Client: The target is the ubiquitin-conjugating enzyme spm2 from Schizosaccharomyces pombe.

Target sequence: MAKVPRNFKLLEELEKGEKGLGESSCSYGLTNADDITLSDWNATILGPAHSVHENRIYSLKIHCDANYPDAPPIVTFVSRINLPGVDGETGKVNPHKIDCLRHWKREYSMETVLLDLKKEMASSSNRKLPQPPEGSTFF

Starting minibinder: DESELLDRVVRAFKRLARRFREKHGDKPGDFVFPLAPDGTVFTISIDGILAMSDAELKAAFREILRAYRRLNQ

Structure prediction before any mutation:
Amino acid sequence: MAKVPRNFKLLEELEKGEKGLGESSCSYGLTNADDITLSDWNATILGPAHSVHENRIYSLKIHCDANYPDAPPIVTFVSRINLPGVDGETGKVNPHKIDCLRHWKREYSMETVLLDLKKEMASSSNRKLPQPPEGSTFF
Amino acid sequence: DESELLDRVVRAFKRLARRFREKHGDKPGDFVFPLAPDGTVFTISIDGILAMSDAELKAAFREILRAYRRLNQ
């Protein structure tokens, strides 16, 4: 299979995120619009319907180091959330608890991660977990 | 397929380079492309990108892609 360099993949993700071509419940873009390293990203997830997260907008940070996409990104919630796999003190996502991060493939993307997190929020075991106050943040 | 990929990355890359120029003026900036785990990189300046035509930049990106694939067979 034809591999592409890190920066080509991230530039494609940037264009997709800026044109709104992905899932409407998730967004992502560079933290600084001029970040030529393509390393640091802001993201949002709209909390899934029929869950305690409904209508809340969750902010996240995503870090793509030099090994992305051979290695998964590092993902941290900014908005507080009570969700298995998210560290209750730091907001850091445990890659062993999220399907795409646990079995990472280089064709996956930041959108893949955001959709898997949304899926976890909507699951029967998690959809009714008590949540911190809306708008509270880890950092 | 590869040509479409290169067209998309050319467009996105020039847009990001223009943002850098708009915010930082004439300050130097480089895009650094990690090509291999051993630390091999390719570097291209913001000024270089903005001076190239789309066709020139596409050709340069094709060469970067070719080099990357040789190093990561």
């Amino acid at each position: 299979m034809a591999k592409v360099p890190r920066n080509f993949k991230l530039l494609e993700e940037l264009e997709k995120g800026e044109k709104g071509l992905g899932e409407s419940s998730c967004s992502y873009g560079l933290t600084n619009a001029d970040d030529i390293t393509l390393s640091d990203w802001n993201a949002t997830i709209l909390g899934p319907a029929h869950s305690v997260h409904e209508n809340r907008i969750y902010s996240l940070k995503i870090h793509c180091d030099a090994n992305y996409p051979d290695a998964p990104p590092i993902v941290t919630f900014v908005s507080r959330i009570n969700l298995p796999g998210v560290d209750g003190e730091t907001g850091k996502v445990n890659p062993h608890k999220i399907d795409c991060l646990r079995h990472w493939k280089r064709e996956y993307s930041m959108e893949t991660v955001l959709l898997d997190l949304k899926k976890e929020m909507a699951s029967s075991s998690n959809r009714k977990l008590p949540q911190p106050p809306e708008g509270s943040t880890f950092f | 397929d590869e040509s479409e990929l290169l067209d998309r990355v050319v467009r996105a890359f020039k847009r990001l380079a223009r943002r850098f120029r708009e915010k930082h003026g004439d300050k130097p900036g480089d895009f650094v492309f990690p090509l291999a785990p051993d630390g091999t990189v390719f570097t291209i300046s913001i000024d270089g990108i903005l001076a190239m035509s789309d066709a020139e930049l596409k050709a340069a990106f094709r060469e970067i892609l070719r080099a990357y694939r040789r190093l990561n067979q």

Consultant: All structures and outcomes here come from computation, not from measurement.

Client: Does L5M/D30E improve or worsen the binder's hold on the target?

Consultant: Neither; it is predicted to be neutral, so the start remains our baseline. In helix 1, methionine rests against target E12 as leucine does. In strand 1, either acid at position 30 only grazes target I36.

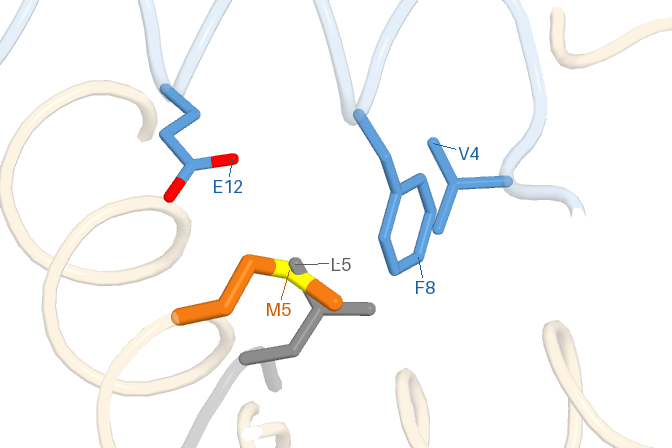
L5M beside target V4, F8 and E12, with the old side chain gray, the new one orange and target residues blue. The close-ups each come from a single predicted structure, whose polar contacts are dashed; the text goes by what most predictions agree on, which may be fewer bonds.

Client: Is the R15Q/F31M mutant worth pursuing?

Consultant: Yes, it is predicted to bind better and becomes the baseline. Q15 gives up a salt bridge to target E18, while the flexible M31 in the strand reaches target L38 as well as I36. That fit may explain the gain, but neither mutation is tested alone.

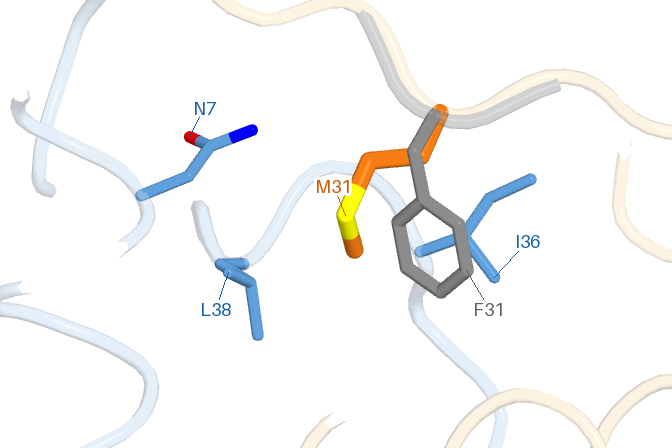
F31M with target N7, I36 and L38.

Client: How does V9P/D30L/F61L/Y68F change affinity?

Consultant: It is expected to lower it, so the baseline stays. Positions 9 and 61 still meet target F8, but F68 lacks the hydroxyl that bonds to target R106. Helix 1 also loses its contacts with target E12, perhaps because proline distorts the helix.

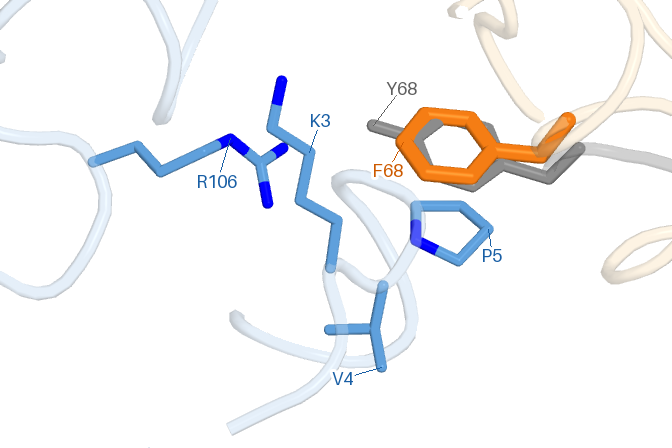
Y68F with target K3, V4, P5 and R106.

Client: After L5M/V9I/F20Y/I46L, does the binder attach better?

Consultant: No, it is modelled to attach about as before, and nothing carries forward. M5 adds target V4, and I9 adds target L11 and E12, while Y20 and L46 stay against target I36. Losses elsewhere, including binder Y68's hydrogen bond, may offset the extra packing.

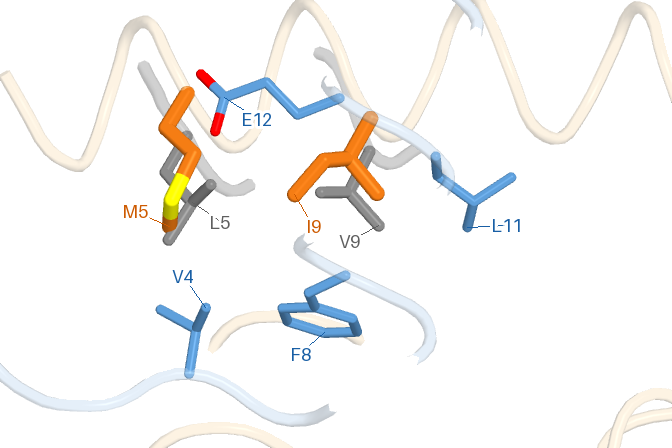
V9I and L5M with target V4, F8, L11 and E12.

Client: How does F20Y/D30L/F61L/E63A fare against the baseline?

Consultant: It fares far worse in the predictions and is dropped. In the baseline, F20 and D30 lie by target I36, F61 meets target F8, and E63 has no lasting partner. The mutant cannot be placed reliably on the target, so contacts cannot explain the fall.

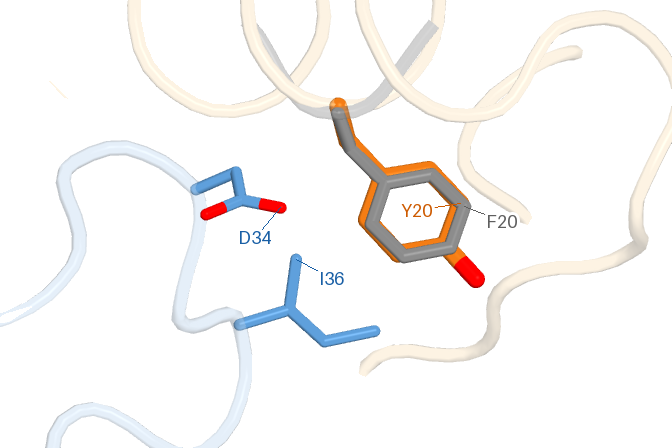
F20Y with target D34 and I36.

Client: Would R8N/A12I/D30V/F61V compromise the binder's hold?

Consultant: Unlikely; the predicted hold stays about the same, and we keep the baseline. N8 replaces the salt bridge to target E12 with a hydrogen bond, and I12 extends from target L11 to E15. The smaller V61 still reaches target F8, suggesting that position needs no aromatic ring.

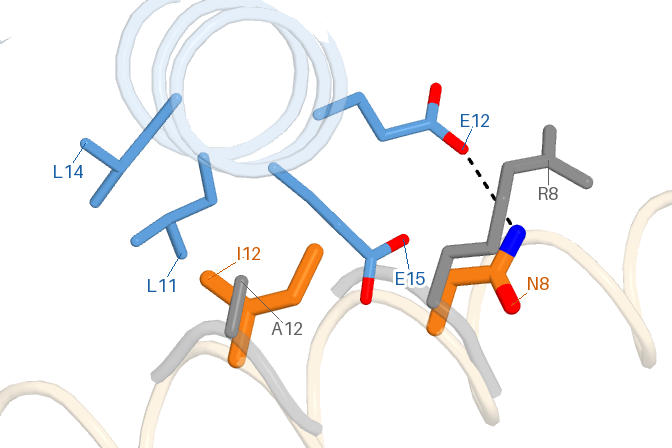
A12I and R8N with target L11, E12, L14 and E15.

Client: Does L5M/M31F/P34K/T40R improve or worsen binding?

Consultant: It worsens predicted binding and is set aside. Restoring F31 loses target L38, and K34 gives up proline's packing against target R6 and A66. M5 keeps target E12, and loop position 40 stays out of contact. A poorer fit along the strand is plausible, though no single mutation can be blamed.

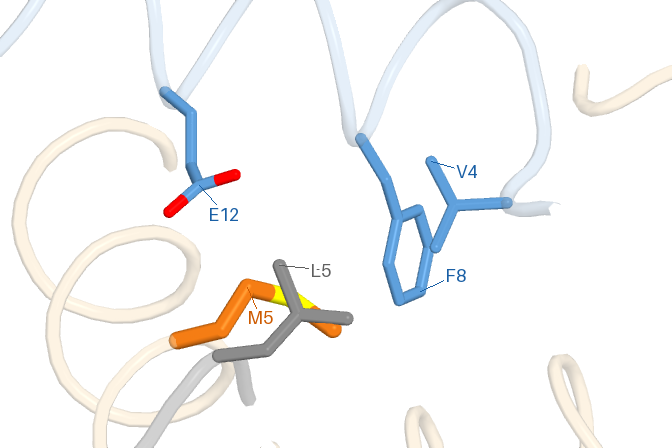
L5M with target V4, F8 and E12.

Client: Is V9W/R19M/D30W/F33H worth pursuing?

Consultant: No, it is predicted to bind far worse. Uncharged M19 loses the salt bridge to target E18, and H33 hydrogen-bonds to target N7 but leaves F8. Bulky W9 reaches target V4, while helix 1 loses contacts with target E12. Crowding, lost charge pairing and lost aromatic packing could all contribute.

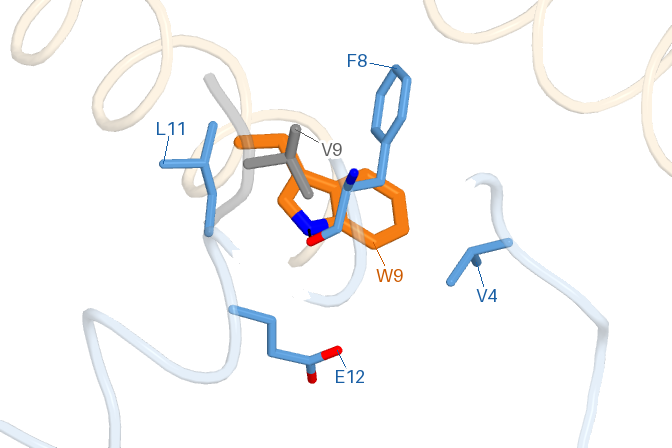
V9W with target V4, F8, L11 and E12.

Client: What does Q15Y/R19Q/K23S/V32Q do to affinity?

Consultant: It lowers the expected affinity, so the baseline stands. Q19 loses the salt bridge to target E18, which Y15 hardly reaches. At target D34, S23 trades a salt bridge for a hydrogen bond, and binder H24 loses its own bond. Q32 keeps the backbone bond to target N7, so the weakened pairing with the acids seems the likelier cause.

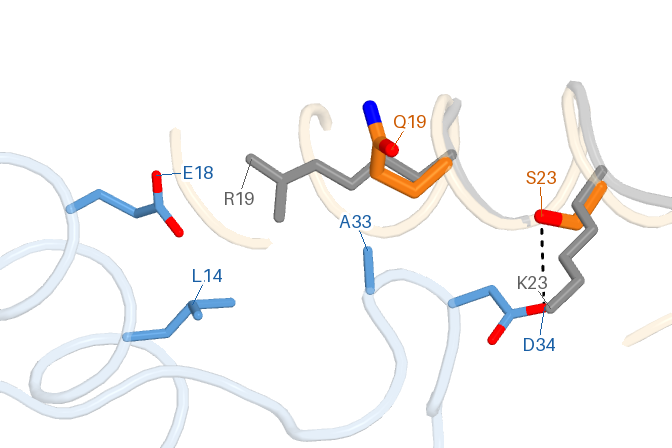
R19Q and K23S with target L14, E18, A33 and D34.

Client: After D1S/F13M/Q15R/F20Y, does the binder attach better?

Consultant: Yes, slightly better by prediction, and this becomes the baseline. The restored R15 forms salt bridges with target E15 and E18, a plausible source of the gain, though the mutations come together. M13 and Y20 keep their predecessors' packing against target L11 and I36, respectively, and S1 makes no stable contact.

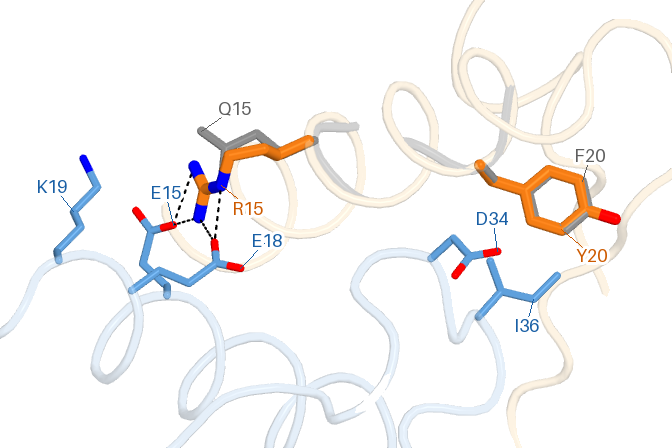
F20Y and Q15R with target E15, E18, K19, D34 and I36.

Client: How does E22R/D30E compare with that baseline?

Consultant: It fares about equally in the predictions and is not kept. Position 22 finds no regular partner with either charge, and lengthening the acid at 30 leaves it only brushing target I36.

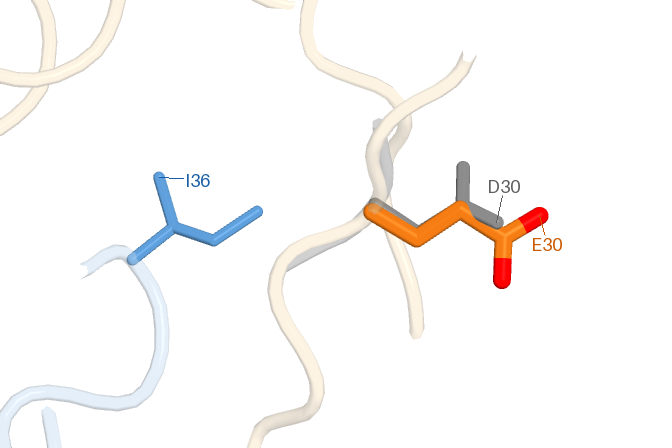
D30E with target I36.

Client: Would L5M/G29A/F61L/R66E compromise the hold?

Consultant: Unlikely; the predicted hold tightens slightly, making this the baseline. M5 now touches target F8 as well as E12. L61 stays against that ring, and binder I64 joins it, while A29 and E66 make little or no contact. Fuller enclosure of target F8 may help, but the gain belongs to the whole set.

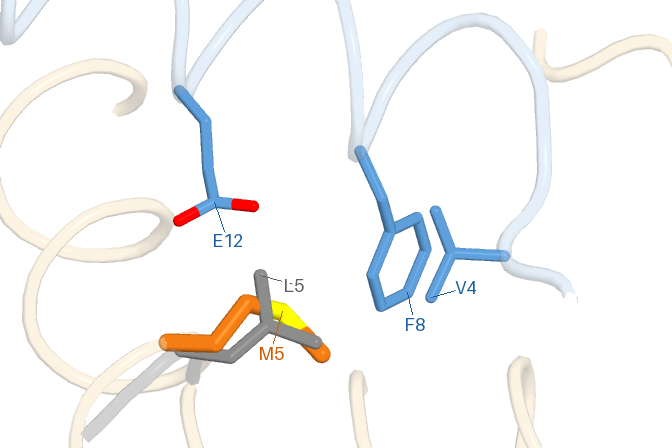
L5M with target V4, F8 and E12.

Client: Does R18V/P34K/L50P/I64V improve or worsen binding?

Consultant: Neither; computed binding is about level, so the baseline stays. Positions 18 and 50 have no settled target contact, and V64 still meets target F8. K34 loses target R6, which suggests that this contact is dispensable here.

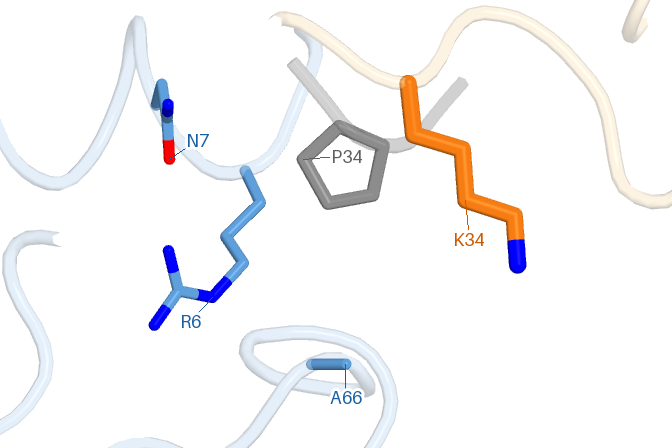
P34K with target R6, N7 and A66.

Client: Is M13F/Y68F worth pursuing?

Consultant: Not for binding, which is predicted to be about unchanged. Either side chain at 13 covers target L11. F68 loses the hydrogen bond to target R106 but still lies against K3, V4 and P5, so the ring seems to matter more than its hydroxyl.

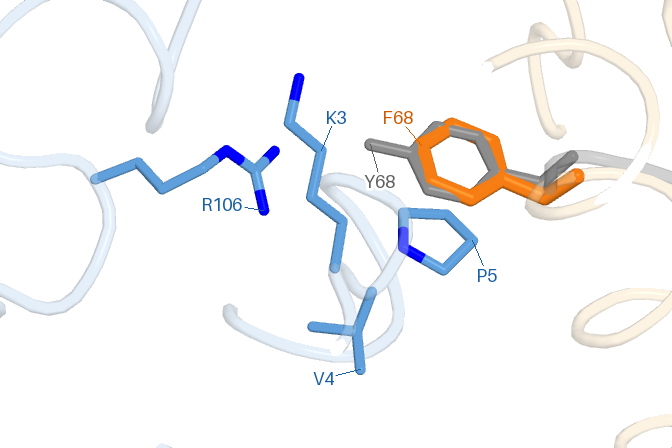
Y68F with target K3, V4, P5 and R106.

Client: How does M13L/D30P/Y68F/R69Q change affinity?

Consultant: It is expected to leave it about the same, and the baseline stands. L13 and F68 preserve the nonpolar packing, and P30 remains at the fringe of target I36. The hydrogen bonds from 68 to target R106 and from 69 to the backbone of target K3 disappear at no evident net cost.

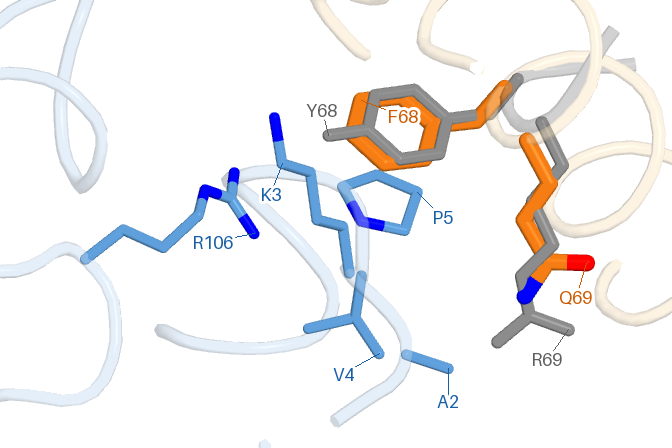
Y68F and R69Q with target A2, K3, V4, P5 and R106.

Client: Which design is best overall?

Consultant: The one carrying D1S/L5M/F13M/F20Y/G29A/F31M/F61L/R66E, with position 15 back at arginine. It is predicted to bind far better than the start, with a confidently modelled interface.

Final sequence: SESEMLDRVVRAMKRLARRYREKHGDKPADMVFPLAPDGTVFTISIDGILAMSDAELKAALREILEAYRRLNQ

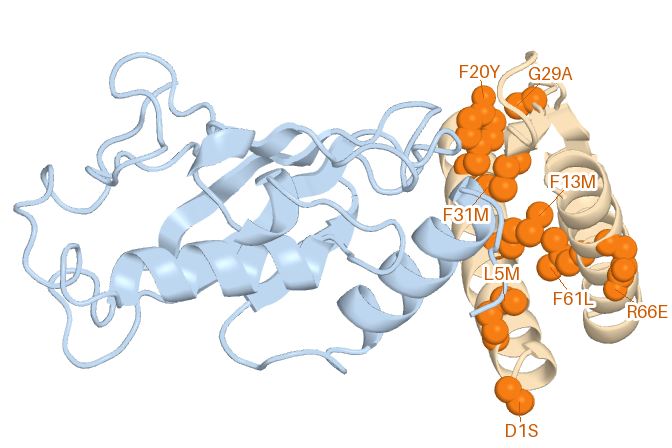
The final complex, with the target pale blue, the binder pale orange and side chains that differ from the start as orange spheres.

Client: What does this target want from a binder?

Consultant: The predictions favor nonpolar side chains around target F8, from binder positions 5, 6, 9, 33, 61, 64 and 65, and over target L11, from 9, 12 and 13. Positions 13 and 61 accept several hydrophobic shapes. Binder L16, Y20, M31 and I46 cover target I36, with methionine apparently preferable to phenylalanine at 31. An aromatic ring at 68 suits target K3, V4 and P5, and the backbone at 32 bonds to target N7.

They also favor arginines along helix 1 facing target E12, E15 and E18. The case is strongest at 19, since both mutants that replace it fare worse, whereas 8 and 15 tolerate neutral polar residues. They argue against proline or tryptophan at 9, histidine at 33, and weakening the polar contacts with target D34. Leucine or tryptophan at 30 and alanine at 63 also appear only in poorer mutants, for reasons the contacts leave unclear. Each of these cautions rests on mutations made in combination.